Q: The target is holo-[acyl-carrier-protein] synthase from Alphaproteobacteria.

Target sequence: MIIGIGTDLCDIRRIEKTLARHGERFVQRVFTPTEQKLAERRRNRAATYAKRFAAKEACAKALGTGFRQGVFFRDLGVVNLPSGKPTLTLTGGAAVRLAALTPPGHVAKIDLALTDDWPLAQAFVIISAEPM

Starting minibinder: MLSKEEKEEIFDEIFDLLMFGFDDDEDEEEGEEEFGESYSELSELRKDPNATREDYIRFLKKLRRRYPSAITGKSLKLYKKLIKKLQ

Structure prediction before any mutation:
Amino acid sequence: MIIGIGTDLCDIRRIEKTLARHGERFVQRVFTPTEQKLAERRRNRAATYAKRFAAKEACAKALGTGFRQGVFFRDLGVVNLPSGKPTLTLTGGAAVRLAALTPPGHVAKIDLALTDDWPLAQAFVIISAEPM
Amino acid sequence: MLSKEEKEEIFDEIFDLLMFGFDDDEDEEEGEEEFGESYSELSELRKDPNATREDYIRFLKKLRRRYPSAITGKSLKLYKKLIKKLQ
Repeated sequence: MIIGIGTDLCDIRRIEKTLARHGERFVQRVFTPTEQKLAERRRNRAATYAKRFAAKEACAKALGTGFRQGVFFRDLGVVNLPSGKPTLTLTGGAAVRLAALTPPGHVAKIDLALTDDWPLAQAFVIISAEPM
Repeated sequence: MLSKEEKEEIFDEIFDLLMFGFDDDEDEEEGEEEFGESYSELSELRKDPNATREDYIRFLKKLRRRYPSAITGKSLKLYKKLIKKLQ
């Protein structure tokens, strides 16, 4: 059953501006090392970061907290599965919140979709609970 | 009532303030929490079609009261400029 849903649009131009102005501070504050390694080897680094920023926003909405109640940007890490499919790995306070939303006898599942069409990046997150 | 262009400009300037504002925080986890909470509140204001100049002024004053050590140096200059611009 669906227990959370979130979507977000992120302006890639805003990310470009932020990267130019704040550089490593922005990246270190918001993104995991894994996300940074991927984005820094991509030609369109700003679009890559923008999709991950939107993913974190979408996930925070799906959790119902935003970036409050111990849910931090870096706790919502985007990773690629071996298939190349993106997903989210939740740690820290985000993992605690996910457990709190998950009914007894169920396991949570997170699905993530990413796209970009300049100047916008979009993320869509579904959180489901499945019987164990 | 703020135009779309004014809202986006104000958002960008306040975002700059947030990025400079937590410079002195030696504890990464505290800085992440302060930034995230402030960003979430800013994001809510941006989405509110009825948000006024006074709403942004209240946000900025609340931010300074809650995190007084974050609004110093460069960020204090930005804060004062933003307050004047909104008045």

A: All structures and binding effects here are computed estimates, untested by experiment.

Q: Would the binder replacement p.Asp12Gln help or hurt the interaction?

A: It is predicted to help. In the binder's first helix, Asp12 forms salt bridges with target Arg14 and Lys17. The longer, neutral glutamine instead lies against Arg14 and hydrogen-bonds to target Thr18, a fit that apparently outweighs the lost charge pairs. This variant becomes the template, the best design so far, on which new trials build.

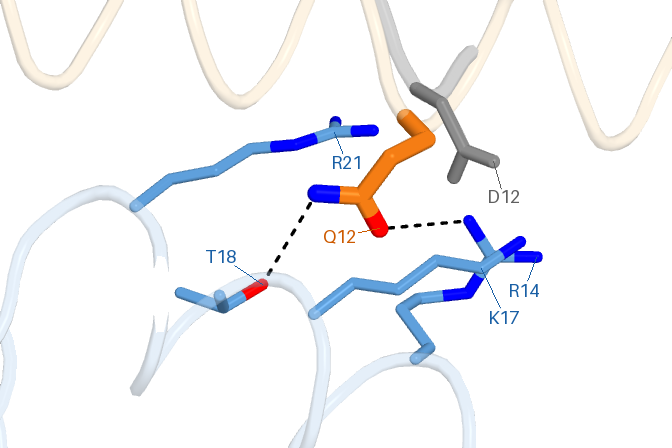
Binder replacement p.Asp12Gln, with the old side chain gray, the new one orange, and target Arg14, Lys17, Thr18 and Arg21 blue. The close-ups each come from a single predicted structure, whose polar contacts are dashed; the text goes by what most predictions agree on, which may be fewer bonds.

Q: Does p.Asp16Asn undermine what the template does well?

A: Yes, predicted binding falls sharply. Asp16, a helical turn farther along, pairs with target Arg21 and hydrogen-bonds to target His22. Asparagine keeps the hydrogen bond but loses the salt bridge, suggesting that the negative charge matters.

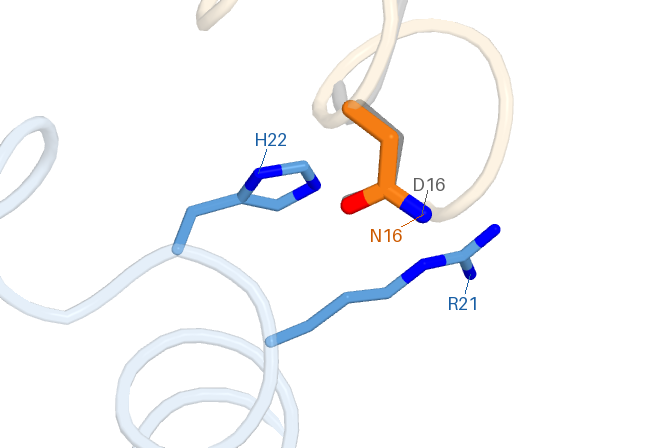
Replacement p.Asp16Asn beside target Arg21 and His22.

Q: Does the p.Asp16Thr variant retain less affinity than the template?

A: Yes, it is predicted to retain less. Threonine touches target His22 but makes neither the hydrogen bond to it nor the salt bridge to target Arg21, again pointing to a need for the carboxylate.

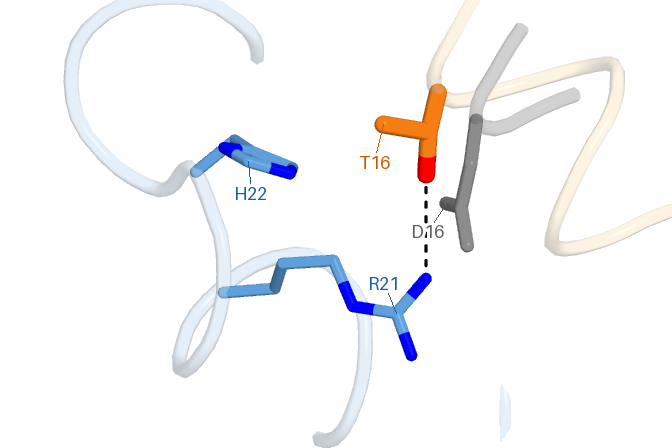
Replacement p.Asp16Thr beside target Arg21 and His22.

Q: How should p.Arg46Leu rank against the template?

A: About level in predicted binding. Arg46, in the binder's second helix, sits near the similarly positive target Arg14. Leucine removes that charge but only grazes Arg14, so any repulsion seems minor. The template stays unchanged.

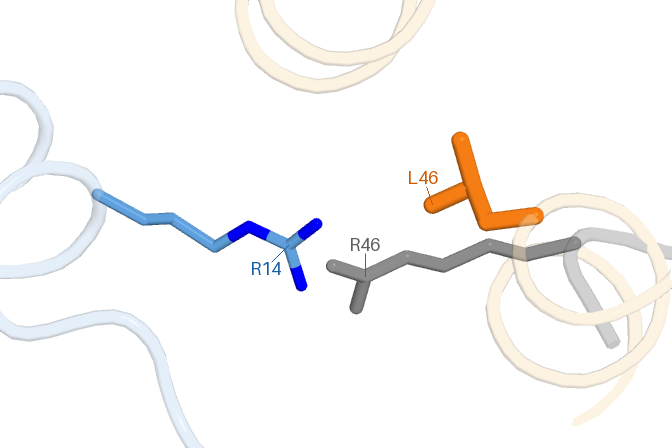
Replacement p.Arg46Leu with target Arg14.

Q: Does the p.Asp23Asn variant lose affinity?

A: No, predicted affinity is roughly preserved. Asp23, in the loop between those helices, forms a salt bridge with target Arg25. Asparagine stays against Arg25 and hydrogen-bonds to it, which may compensate. The template keeps aspartate.

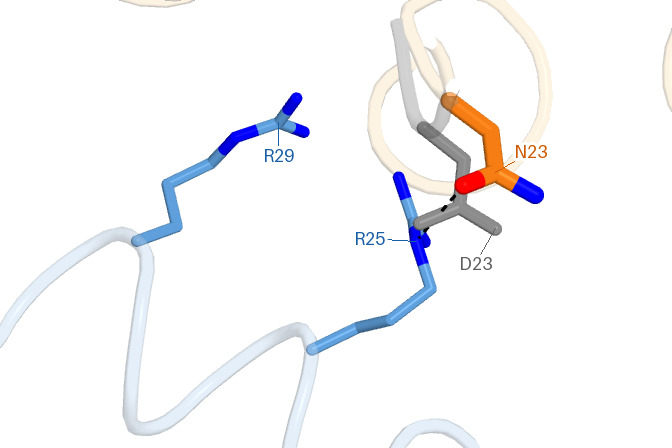
Replacement p.Asp23Asn with target Arg25 and Arg29.

Q: Will the target be bound less tightly after p.Glu33Gln?

A: No, about equally tightly in the prediction. Both side chains rest on target Phe72 from the second helix, a contact that seems not to need a charge. The replacement is not carried forward.

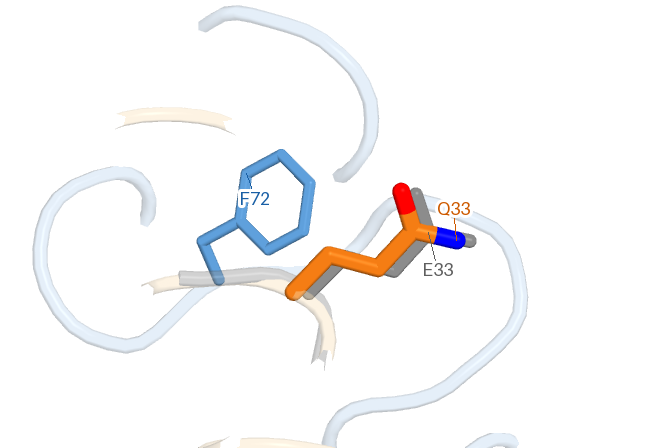
Replacement p.Glu33Gln beside target Phe72.

Q: Would p.Phe15Tyr/p.Phe20Gln/p.Phe22Glu help or hurt?

A: It is predicted to hurt badly. In the first helix, Phe15 nestles against target Thr18 and Phe26, whereas tyrosine leaves Phe26 for target Arg14. Gln20 still meets target His22, and the backbone hydrogen bond at binder position 22 moves from target Arg29 to Arg25. Making this face more polar may spoil its packing, but no single replacement can be blamed.

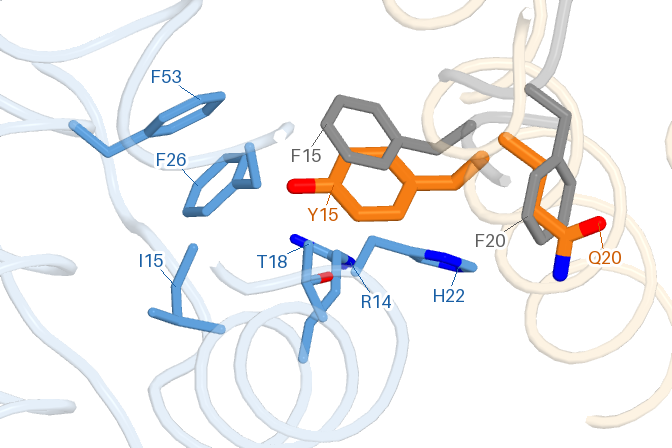
Replacements p.Phe15Tyr/p.Phe20Gln with target residues including Arg14, Thr18, His22 and Phe26.

Q: Does p.Phe35Met undermine the template's binding?

A: Yes, severely, by prediction. Like phenylalanine, methionine reaches from the second helix to target Arg29 and Phe73. Elsewhere, however, binder Asp16 loses its hydrogen bond to target His22, and binder Met19 comes away from target His22 and Arg25. The rigid ring may help seat both helices.

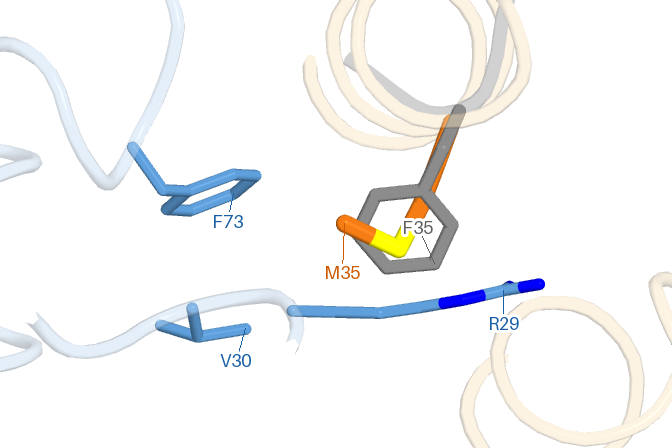
Replacement p.Phe35Met with target Arg29, Val30 and Phe73.

Q: Does p.Phe15Met/p.Phe20Leu/p.Lys47Tyr retain less affinity?

A: Yes, modelled affinity is lower. Met15 loses target Thr18 and only brushes target Phe26, while Leu20 maintains contact with target His22. In the second helix, Tyr47 swaps a salt bridge with target Asp8 for a hydrogen bond. Poorer packing at position 15 is a plausible cause, though this trial does not isolate it.

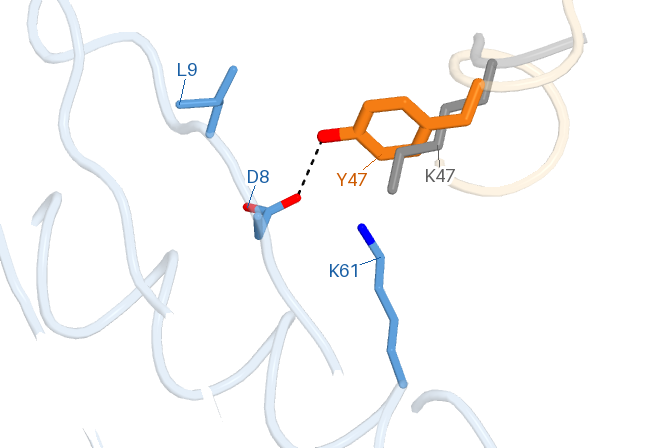
Replacement p.Lys47Tyr with target Asp8, Leu9 and Lys61.

Q: Where should p.Phe35Trp rank?

A: Below the template in predicted binding. Tryptophan keeps the contacts with target Arg29 and Phe73 and adds target Val30. The contacts do not explain the drop; perhaps the larger ring fits less comfortably.

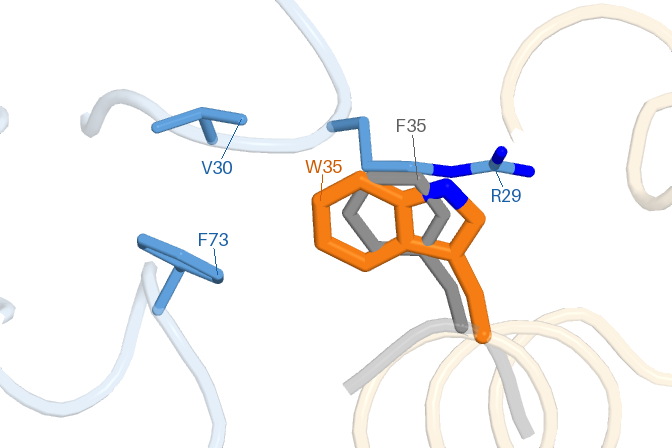
Replacement p.Phe35Trp with target Arg29, Val30 and Phe73.

Q: Does the p.Gly36Phe variant lose affinity?

A: Yes, a loss is predicted. Gly36, in the second helix, hardly reaches target Phe67. Phenylalanine meets target Arg29, Phe72 and Phe73, but binder Glu29 and Glu32 lose their hold on Phe72. The bulky ring may gain contacts at its neighbours' expense.

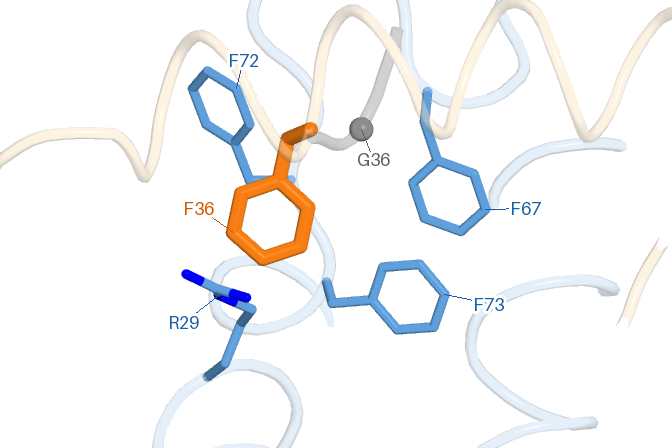
Replacement p.Gly36Phe among target Arg29, Phe67, Phe72 and Phe73.

Q: Will binding be less tight after p.Phe35Ile/p.Arg46Asn/p.Lys47Met?

A: Yes, it is expected to be much weaker. Ile35 retains target Arg29 but loses target Phe73, Asn46 scarcely meets target Arg14, and Met47 gives up the salt bridge to target Asp8. Binder Asp16 and Met19 shed the same contacts as with p.Phe35Met, which makes position 35 a suspect without settling the cause.

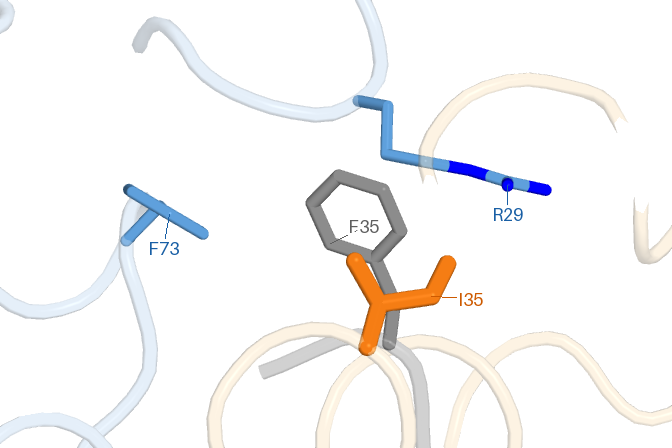
Replacement p.Phe35Ile with target Arg29 and Phe73.

Q: Would p.Phe20Tyr/p.Glu33Lys/p.Gly36Met help or hurt?

A: It is predicted to help, and all three replacements enter the template. Tyr20 keeps the contact with target His22, while Lys33 largely withdraws from target Phe72. Where glycine offers almost nothing, Met36 settles among target Phe67, Phe72 and Phe73. Flexible methionine may suit this aromatic cluster better than rigid phenylalanine, but the gain belongs to the combination.

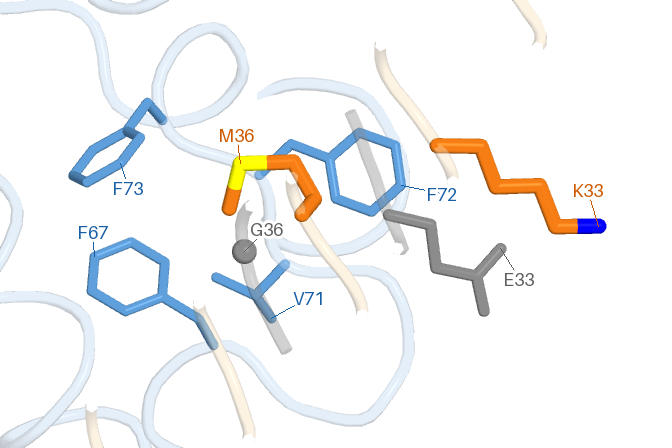
Replacements p.Glu33Lys/p.Gly36Met with target Phe67, Val71, Phe72 and Phe73.

Q: Does p.Glu8Pro/p.Phe15Tyr/p.Asp23Glu undermine this new template?

A: Yes, predicted binding is far weaker. Neither residue at binder position 8 has a lasting target contact, Tyr15 keeps target Thr18 and Phe26, and Glu23 preserves the salt bridge to target Arg25. These contacts leave the loss unexplained. Proline might disturb the first helix, or tyrosine's hydroxyl might be costly to bury.

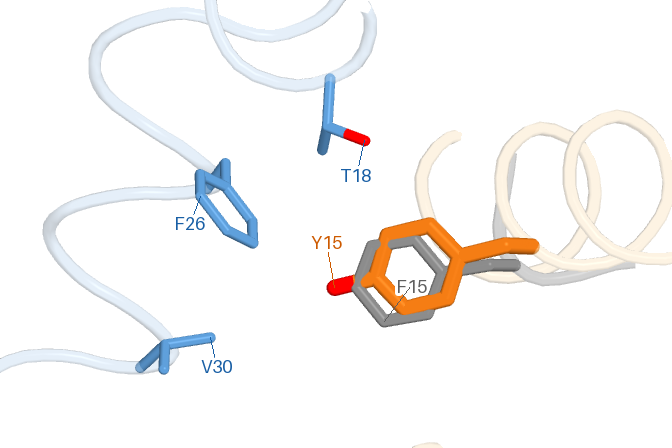
Replacement p.Phe15Tyr with target Thr18, Phe26 and Val30.

Q: Does p.Asp16Asn/p.Asp23Thr/p.Asp25Ser retain less affinity?

A: Yes, far less, as computed. Asn16 and Thr23 still touch target Arg21 and Arg25, respectively, but both salt bridges disappear. Binder loop position 25 has no stable contact either way. The result fits the earlier cost of neutralizing Asp16 alone, although the other replacements may contribute.

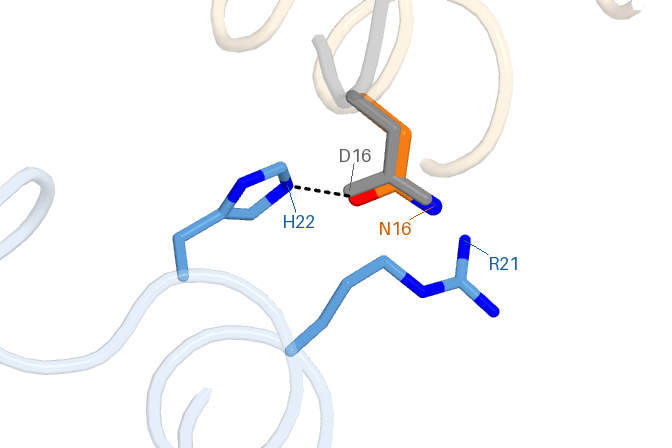
Replacement p.Asp16Asn with target Arg21 and His22.

Q: How should p.Asp23Glu/p.Glu32Gln/p.Lys47Asp rank?

A: Roughly level in predicted binding, so the template stands. Glu23 touches target Arg25 without the salt bridge. In the second helix, Gln32 trades salt bridges with target Arg29 and Arg74 for a hydrogen bond to Arg29 and contact with target Phe72. Asp47 gains a salt bridge to target Lys61, possibly offsetting those losses.

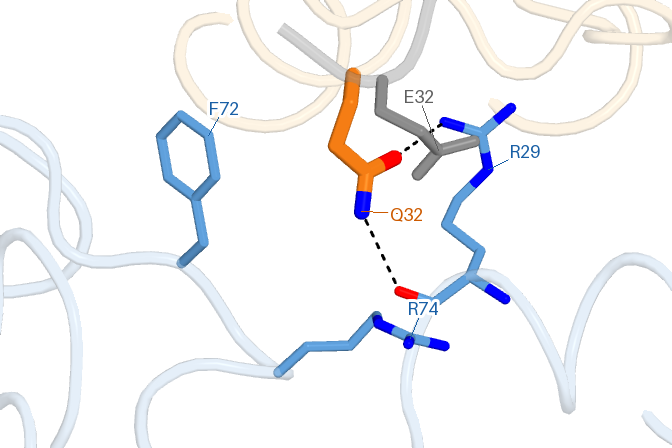
Replacement p.Glu32Gln with target Arg29, Phe72 and Arg74.

Q: Does the p.Met19Leu variant lose affinity?

A: Yes, predicted affinity falls. From the first helix, Met19 spans target His22, Arg25, Phe26 and Arg29. Leucine packs against only the latter two, and new backbone hydrogen bonds apparently cannot make up for its shorter, branched shape.

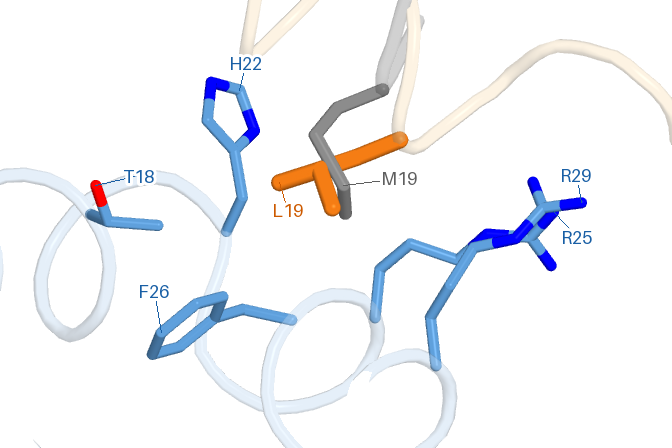
Replacement p.Met19Leu among target Thr18, His22, Arg25, Phe26 and Arg29.

Q: Which design comes out best overall?

A: The one carrying p.Asp12Gln/p.Phe20Tyr/p.Glu33Lys/p.Gly36Met. It is predicted to bind far better than the starting design, with a confidently modelled interface.

Final sequence: MLSKEEKEEIFQEIFDLLMYGFDDDEDEEEGEKEFMESYSELSELRKDPNATREDYIRFLKKLRRRYPSAITGKSLKLYKKLIKKLQ

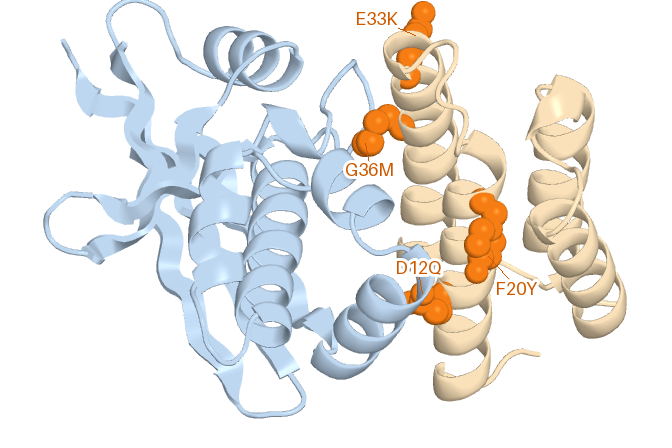
The final complex, with the target pale blue, the binder pale orange and the side chains that differ from the start as orange spheres.

Q: What does this target want from a binder?

A: The predictions favor well-fitted hydrophobic side chains bordered by polar partners for the target's arginines. On the first helix, that means Gln12 for target Arg14 and Thr18, negatively charged Asp16 for target Arg21 and His22, and long, unbranched Met19 across target His22, Arg25, Phe26 and Arg29. Phe15 against target Phe26 also seems preferred, though it is only replaced in combinations.

On the second helix, they favor Phe35 against target Arg29 and, within its combination, flexible Met36 in the target's phenylalanine cluster. Binder Tyr39 also meets that cluster and Glu44 pairs with target Arg68, but neither is varied. Binder positions 23, 33 and 46 tolerate some change.

The predictions argue against neutralizing position 16, putting leucine at 19, exchanging Phe35 for a larger or nonaromatic side chain, and placing phenylalanine at 36.